# Fitting a nanobody to a PDZ domain

The target was a PDZ domain-containing protein from Clupeocephala, a large group of bony fishes, and the sequence used may be just one domain of it. The site spanned several strands, the helices beside them and nearby loops.

Target sequence: DRCKLHNVALSGGAPWGFTLRGGLEHGEPLIITKVEEGSKAAAVRLQAGDELVTINEVPLNGYRQEAICLVKGSHKTLTLEVKR

Starting nanobody (VHH): DVQLVESGGGLVQPGGSLRLSCAASGFTISNYDMGWFRQAPGKEREFIGAISDSGDFTWYAYSEKGRFTISRDNSKNTLYLQMNSLRPEDTAVYYCAASRDFLESGKDWDYWGQGTLVTVSS

Structure prediction before any mutation:
């Protein structure tokens, strides 16, 4: 199972410009579903279909609630690791 | 037929409180983040706050911090907004919305209600 991991760093605070779906609450992986054109997420080449695996150096446990908490707690910078 | 119906609006005195409800039909809200918005006459629709699909995480627009509380009861398929310390500036049509995706505060929510009018006046 060879996956290509990508690390991106967003700065400047929310809004970051992506949406996400899924999580273990729903029996699904955590997936980026939309990246808004012209956004901070677009600037670092985050892509729809990317699976979130790490936020702010915290490996995710797969639950949506954890991911949301980490994103909303990111006030100036947000770092993501995604599987593509 | 998917529908969100807000209720509980009406006339309230400044300093008063009001609880709005948003009843969902045609889908279960347990898989959706839910949000509240408002639109005052002549202004753009304004994000108030949202609550995650499980109810464990809430987030609010900075301007509404401390006066409004969002809650949900997934067993009743209903979203709530408790508004306290109301001011005339809170007069607006209040809308609920639902999204399958986590959205920060944007306007790309999947479903919207028709709105309920809240008037804060002496």
């Amino acid at each position: 199972d060879r996956c290509k991991l990508h690390n991106v760093a967003l700065s400047g605070g929310a809004p970051w410009g992506f949406t996400l779906r899924g999580g273990l609450e729903h029996g699904e992986p955590l997936i980026i579903t939309k990246v808004e054109e012209g956004s901070k997420a677009a600037a670092v080449r985050l892509q729809a279909g990317d699976e979130l695996v790490t936020i702010n150096e915290v490996p995710l446990n797969g639950y949506r609630q954890e991911a949301i908490c980490l994103v909303k707690g990111s006030h100036k910078t947000l770092t993501l690791e995604v599987k593509r | 037929d998917v529908q969100l119906v807000e209720s509980g609006g009406g006339l309230v005195q400044p300093g008063g409180s009001l609880r709005l409800s948003c009843a969902a039909s045609g889908f279960t809200i347990s898989n959706y983040d839910m949000g509240w918005f408002r639109q005052a006459p002549g202004k753009e629709r304004e994000f108030i706050g949202a609550i995650s699909d499980s109810g464990d995480f809430t987030w609010y627009a900075y301007s509404e911090k401390g006066r409004f509380t969002i809650s949900r009861d997934n067993s009743k398929n209903t979203l709530y907004l408790q508004m306290n310390s109301l001011r005339p500036e809170d007069t607006a049509v209040y809308y609920c919305a639902a999204s399958r995706d986590f959205l920060e505060s944007g306007k790309d929510w999947d479903y919207w209600g028709q709105g309920t009018l809240v008037t804060v006046s002496s």

On the target, the strands supplied F18 through R21, T33 and K34. The helices supplied H26, R64, Q65, I68, C69, V71 and K72, and the loops A14 through G17 and E28. Numbering runs sequentially along each chain and does not follow an antibody scheme.

All structures and binding changes here were predicted by computer, with nothing measured in a lab. Each step altered the best design so far, the incumbent, and was compared with it.

## CDR1 and CDR2 against the helices

Step 1 was S52E in the binder's CDR2, and when it was modeled, the complex was destabilized. Neither the starting design nor this variant could be placed reliably on the target, so no contact explained the difference. S52 stayed.

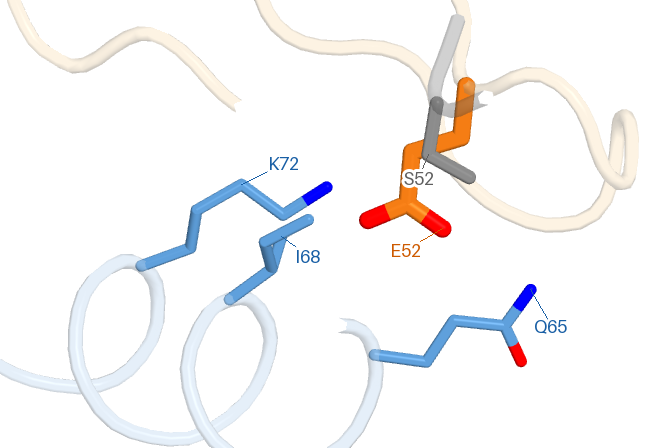
S52E near target Q65, I68 and K72, with the old side chain in gray, the new one in orange and target residues in blue. Only one of the repeated predictions is pictured each time, with dashes for its possible hydrogen bonds; a bond that most other predictions lack is treated as absent in the text.

Step 2, N31I in CDR1, was an improvement over the incumbent in predicted binding. The nanobody now had a well-defined position, with I31 resting against target H26. Isoleucine offers a nonpolar surface that may suit a histidine ring better than the amide of asparagine does. N31I was carried forward.

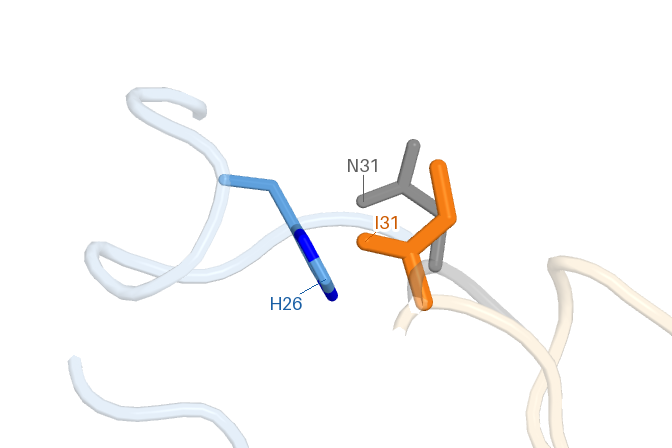
N31I beside target H26.

With F57I in step 3, the design likely ranked far above the incumbent as a binder. The CDR2 phenylalanine had touched target I68 and C69. Isoleucine kept both and added Q65, while the binder's F102 gained a contact with target V71. A more compact side chain may have let the nanobody settle better against this helix. This variant became the incumbent.

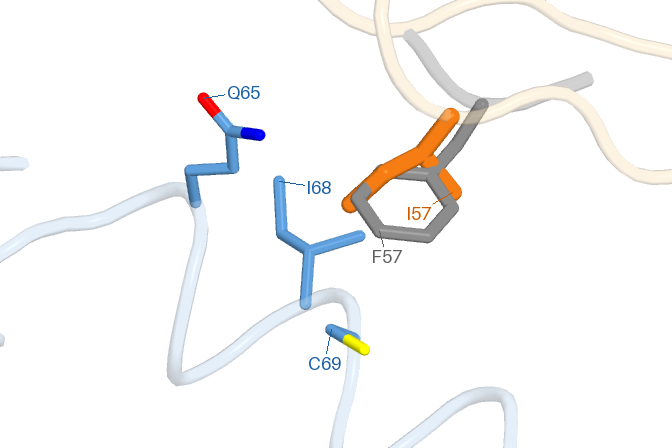
F57I with target Q65, I68 and C69.

## CDR3 at the P15–W16 loop

Step 4 introduced E104A in CDR3, which destabilized the modeled complex. Glutamate had lain against target P15 and W16 and hydrogen-bonded to the W16 backbone, whereas alanine made no lasting contact. The binder's R100 and D101 picked up contacts with target R21 and T19, respectively, but R100 lost its backbone hydrogen bond to target R64. The gains apparently did not cover the losses.

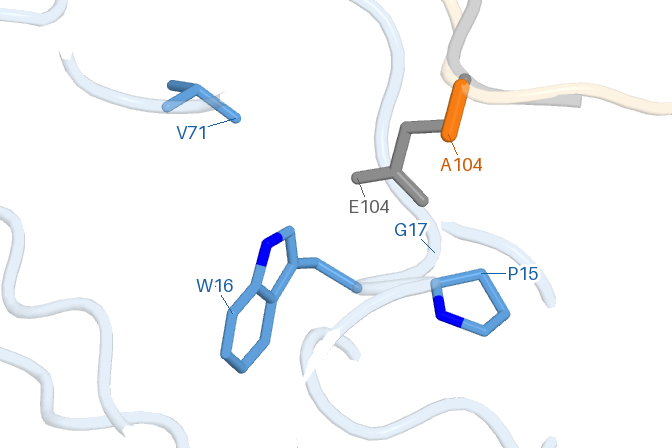
E104A with target P15, W16, G17 and V71.

In step 5, E104I was a large setback for predicted binding, and the nanobody no longer had a dependable placement. Isoleucine has more bulk than alanine but is equally unable to accept a side-chain hydrogen bond, suggesting that nonpolar surface could not replace glutamate's link to target W16. E104 stayed.

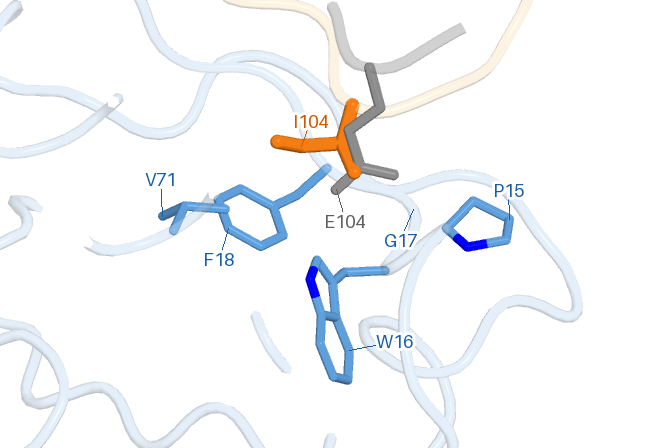
E104I with target P15 through F18 and V71.

## CDR2 along the Q65–K72 helix

With I57A/W59Q in step 6, the design was expected to bind far less well than the incumbent. I57 had covered target Q65, I68 and C69, and W59 had leaned on target K72. The variant had no reliable binding position. Stripping nonpolar surface from CDR2 was a plausible cause, though the effect could not be assigned to either substitution alone.

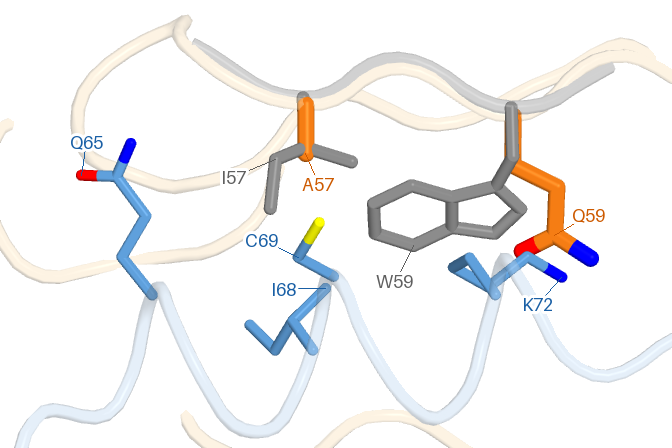
I57A/W59Q laid onto the earlier design's pose, with target Q65, I68, C69 and K72.

When I57Y was modeled in step 7, the complex was strongly destabilized. Tyrosine kept the contact with target I68 and reached K72, but gave up Q65 and C69. Together with the earlier phenylalanine, this suggested that an aromatic ring fitted this patch of helix poorly.

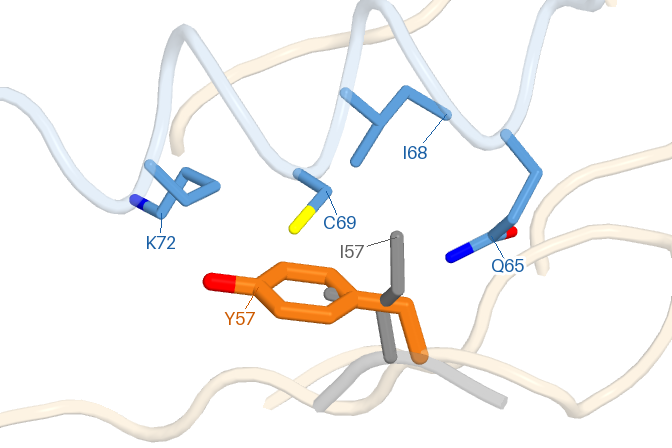
I57Y with target Q65, I68, C69 and K72.

Step 8, S52R, fell far behind the incumbent in computed binding. Serine had made no consistent target contact, yet with arginine the complex could not be modeled with confidence. Lost contacts at this position therefore offered no explanation. Since glutamate had also done worse here, size seemed a likelier problem than the sign of the charge.

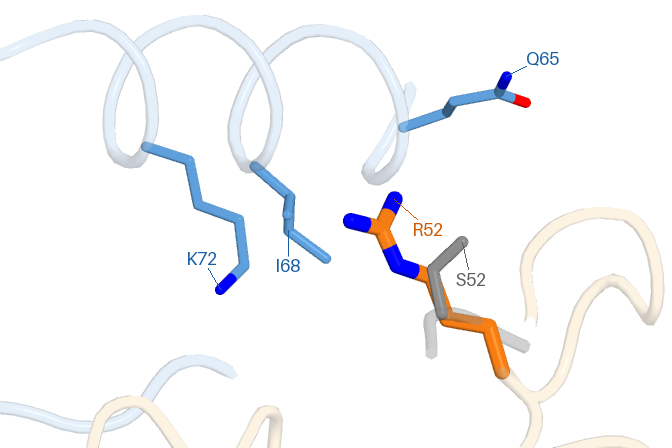
S52R near target Q65, I68 and K72.

With I57W in step 9, the nanobody likely ranked far below the incumbent as a binder. Where isoleucine had fitted against target Q65, I68 and C69, tryptophan left the whole arrangement uncertain. This supported the idea that rings were too bulky here, and the incumbent remained the design from step 3.

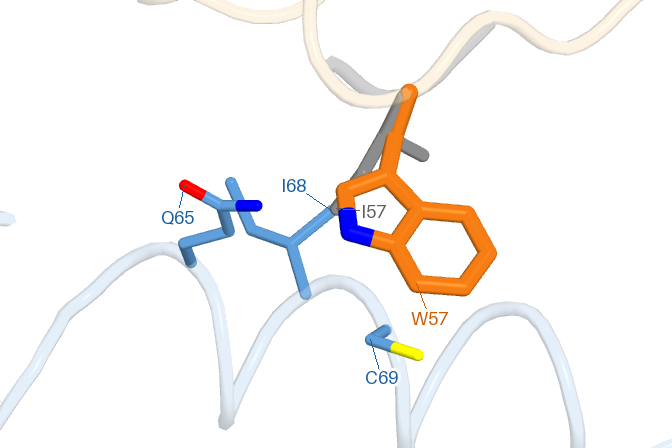
I57W laid onto the earlier design's pose, with target Q65, I68 and C69.

Step 10 combined D56H/I57V, and the modeled complex was stabilized. Histidine touched and hydrogen-bonded to target Q65, just as aspartate had. Valine, one carbon smaller than isoleucine, kept target I68 and C69 but let go of Q65. Meanwhile, the binder's S54 gained a hydrogen bond to Q65, and its R100 came against target R21.

The pair may have given Q65 a better polar setting while preserving a branched, nonpolar contact with the helix. Neither substitution was tested alone, and both were carried forward.

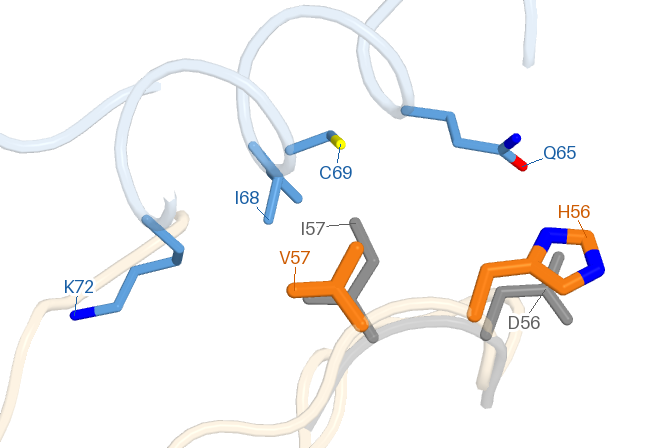
D56H/I57V with target Q65, I68, C69 and K72.

## CDR3 and the strands

Step 11, W109Y in CDR3, was neither a gain nor a loss in predicted binding. Neither ring made sustained contact with the target, which probably explained why the exchange mattered so little. The incumbent kept W109.

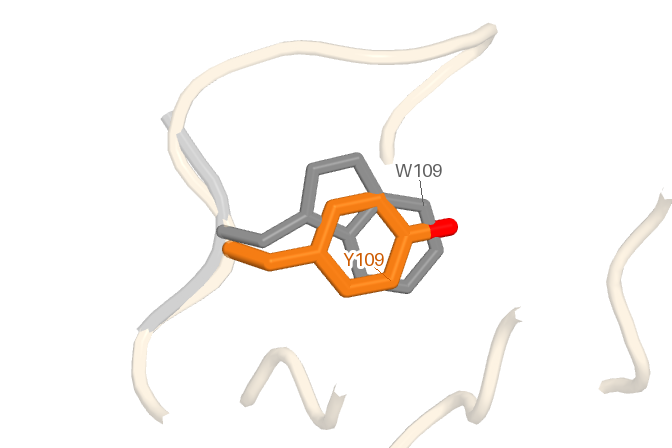
W109Y, with no target residue close enough to be drawn.

With F102L in step 12, expected binding dropped far below the incumbent's. Phenylalanine had bridged strand and helix, touching target L20, I68, V71 and K72 while its backbone hydrogen-bonded to that of L20. Leucine retained all of this except V71.

Elsewhere, the binder's S54 lost its hydrogen bond to target Q65, and R100 lost its contact with target R21 and its salt bridge to E28. A new hydrogen bond from the binder's L103 backbone to target K72 evidently did not compensate. The broad ring may have filled this space in a way that also positioned other binder residues.

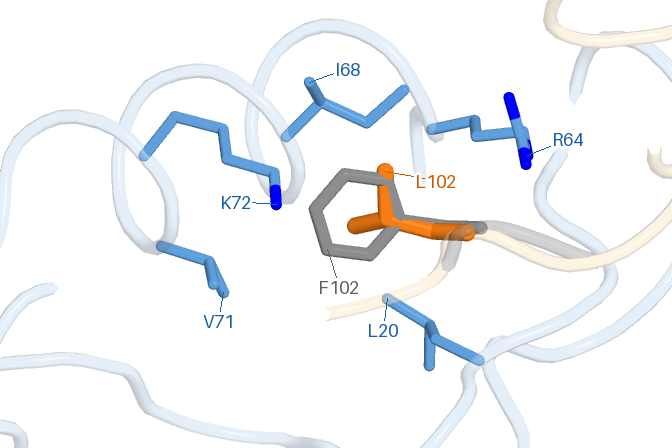
F102L among target L20, R64, I68, V71 and K72.

Modeling R100Q in step 13 greatly destabilized the complex. Glutamine preserved the backbone hydrogen bond to target R64 but lost the salt bridge to E28 and the contact with R21. The binder's D101 also came away from target L20. Although arginine had sat close to the like charge of target R21, its attraction to E28 probably outweighed that cost. R100 stayed.

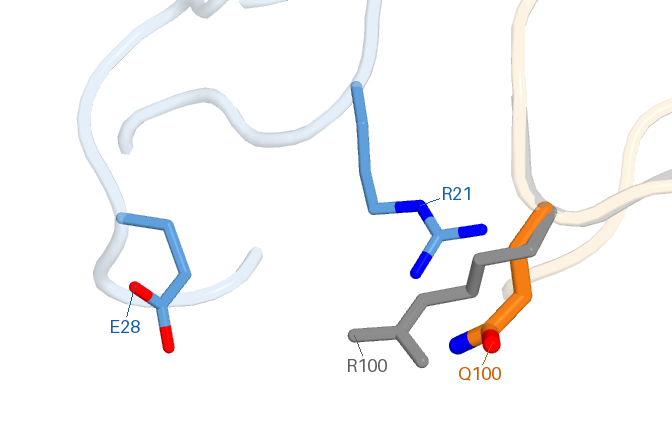
R100Q with target R21 and E28.

In step 14, L103I improved on the incumbent's predicted binding. Both isomers rested on target T19, so that contact did not explain the gain. The binder's R100 no longer lay against target R21, and D101 lost its contact with target L20. Branching closer to the backbone may have adjusted CDR3 enough to ease repulsion between the two arginines while keeping the salt bridge to E28. L103I was carried forward.

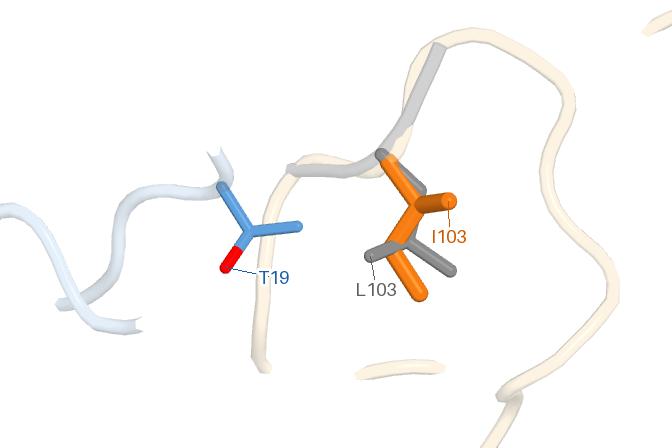
L103I beside target T19.

## Position 104 between loop and helix

With E104T in step 15, the design likely ranked far below the incumbent as a binder. Threonine gave up target P15 but touched W16 and F18 and formed backbone hydrogen bonds with both. CDR2 shifted its contacts along the helix. The binder's R100 lost its links to target E28 and R64 and again came near the positive charge of R21. The shorter side chain may have drawn CDR3 toward the loop at the expense of those interactions.

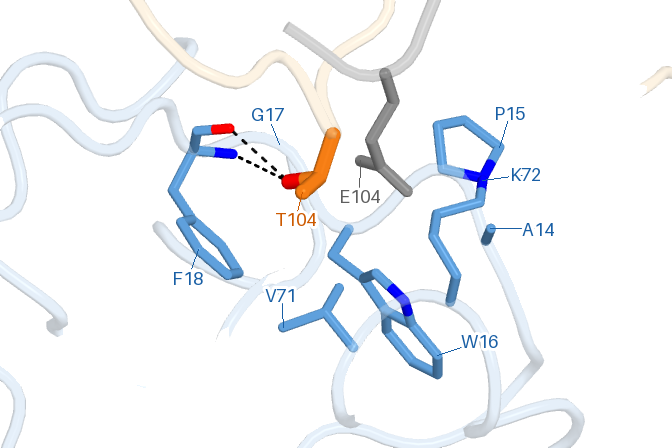
E104T with target A14 through F18, V71 and K72.

When E104R was modeled in step 16, the complex was heavily destabilized. Arginine still touched target W16 but lost P15 and the hydrogen bond to the W16 backbone. It reached instead to target V71 and K72, bonding to the K72 backbone. CDR2 gained several helix contacts, but the binder's D53 no longer pressed against target R64, and R100 again lost its links to E28 and R64. The long, positive side chain appeared to favor a different and poorer seating of the nanobody.

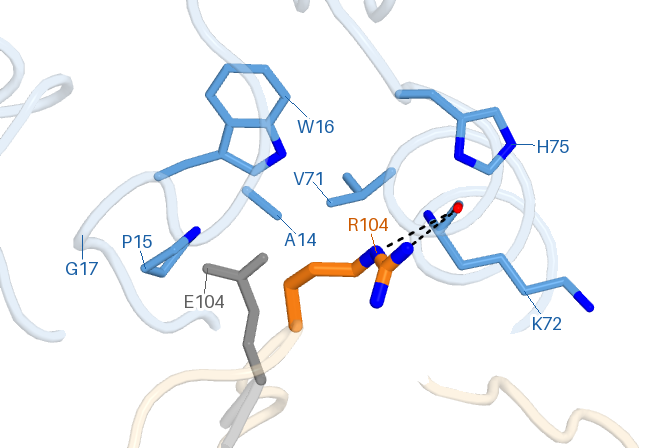
E104R with target A14 through G17, V71, K72 and H75.

## The whole interface

The best design was the one from step 14. It differed from the start by N31I/D56H/F57V/L103I and ranked far above it in predicted binding, with a confidently modeled interface.

Final nanobody: DVQLVESGGGLVQPGGSLRLSCAASGFTISIYDMGWFRQAPGKEREFIGAISDSGHVTWYAYSEKGRFTISRDNSKNTLYLQMNSLRPEDTAVYYCAASRDFIESGKDWDYWGQGTLVTVSS

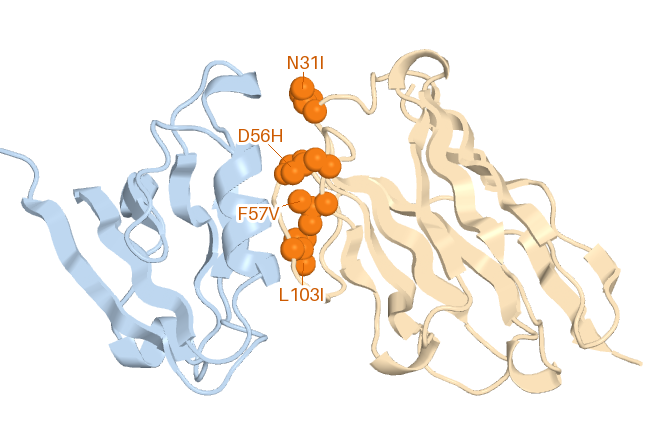
The whole final complex, with the target in pale blue, the binder in pale orange and the side chains that differ from the start as orange spheres.

Against the helices, the predictions favored compact, branched, nonpolar side chains: isoleucine at binder position 31 on target H26, and isoleucine or valine at 57 on target I68 and C69, with valine tested only alongside H56. Position 52, which touched target I68 in the final model, did best as a small serine. That model also placed the binder's W59 on target K72 and paired binder aspartates with the target's positive residues: D33 and D53 with R64, D101 with R21, and D108 with K34. Those contributions were not tested individually.

In CDR3, the predictions favored a positive arginine at 100 for target E28, an aromatic phenylalanine at 102 between target L20 and the helix, isoleucine at 103 on target T19, and glutamate at 104 to reach the backbone of target W16. They disfavored aromatic rings at 57, long charged residues at 52, trimming 57 and 59 together, glutamine at 100, leucine at 102 and every replacement tried for E104, even those that made new contacts of their own.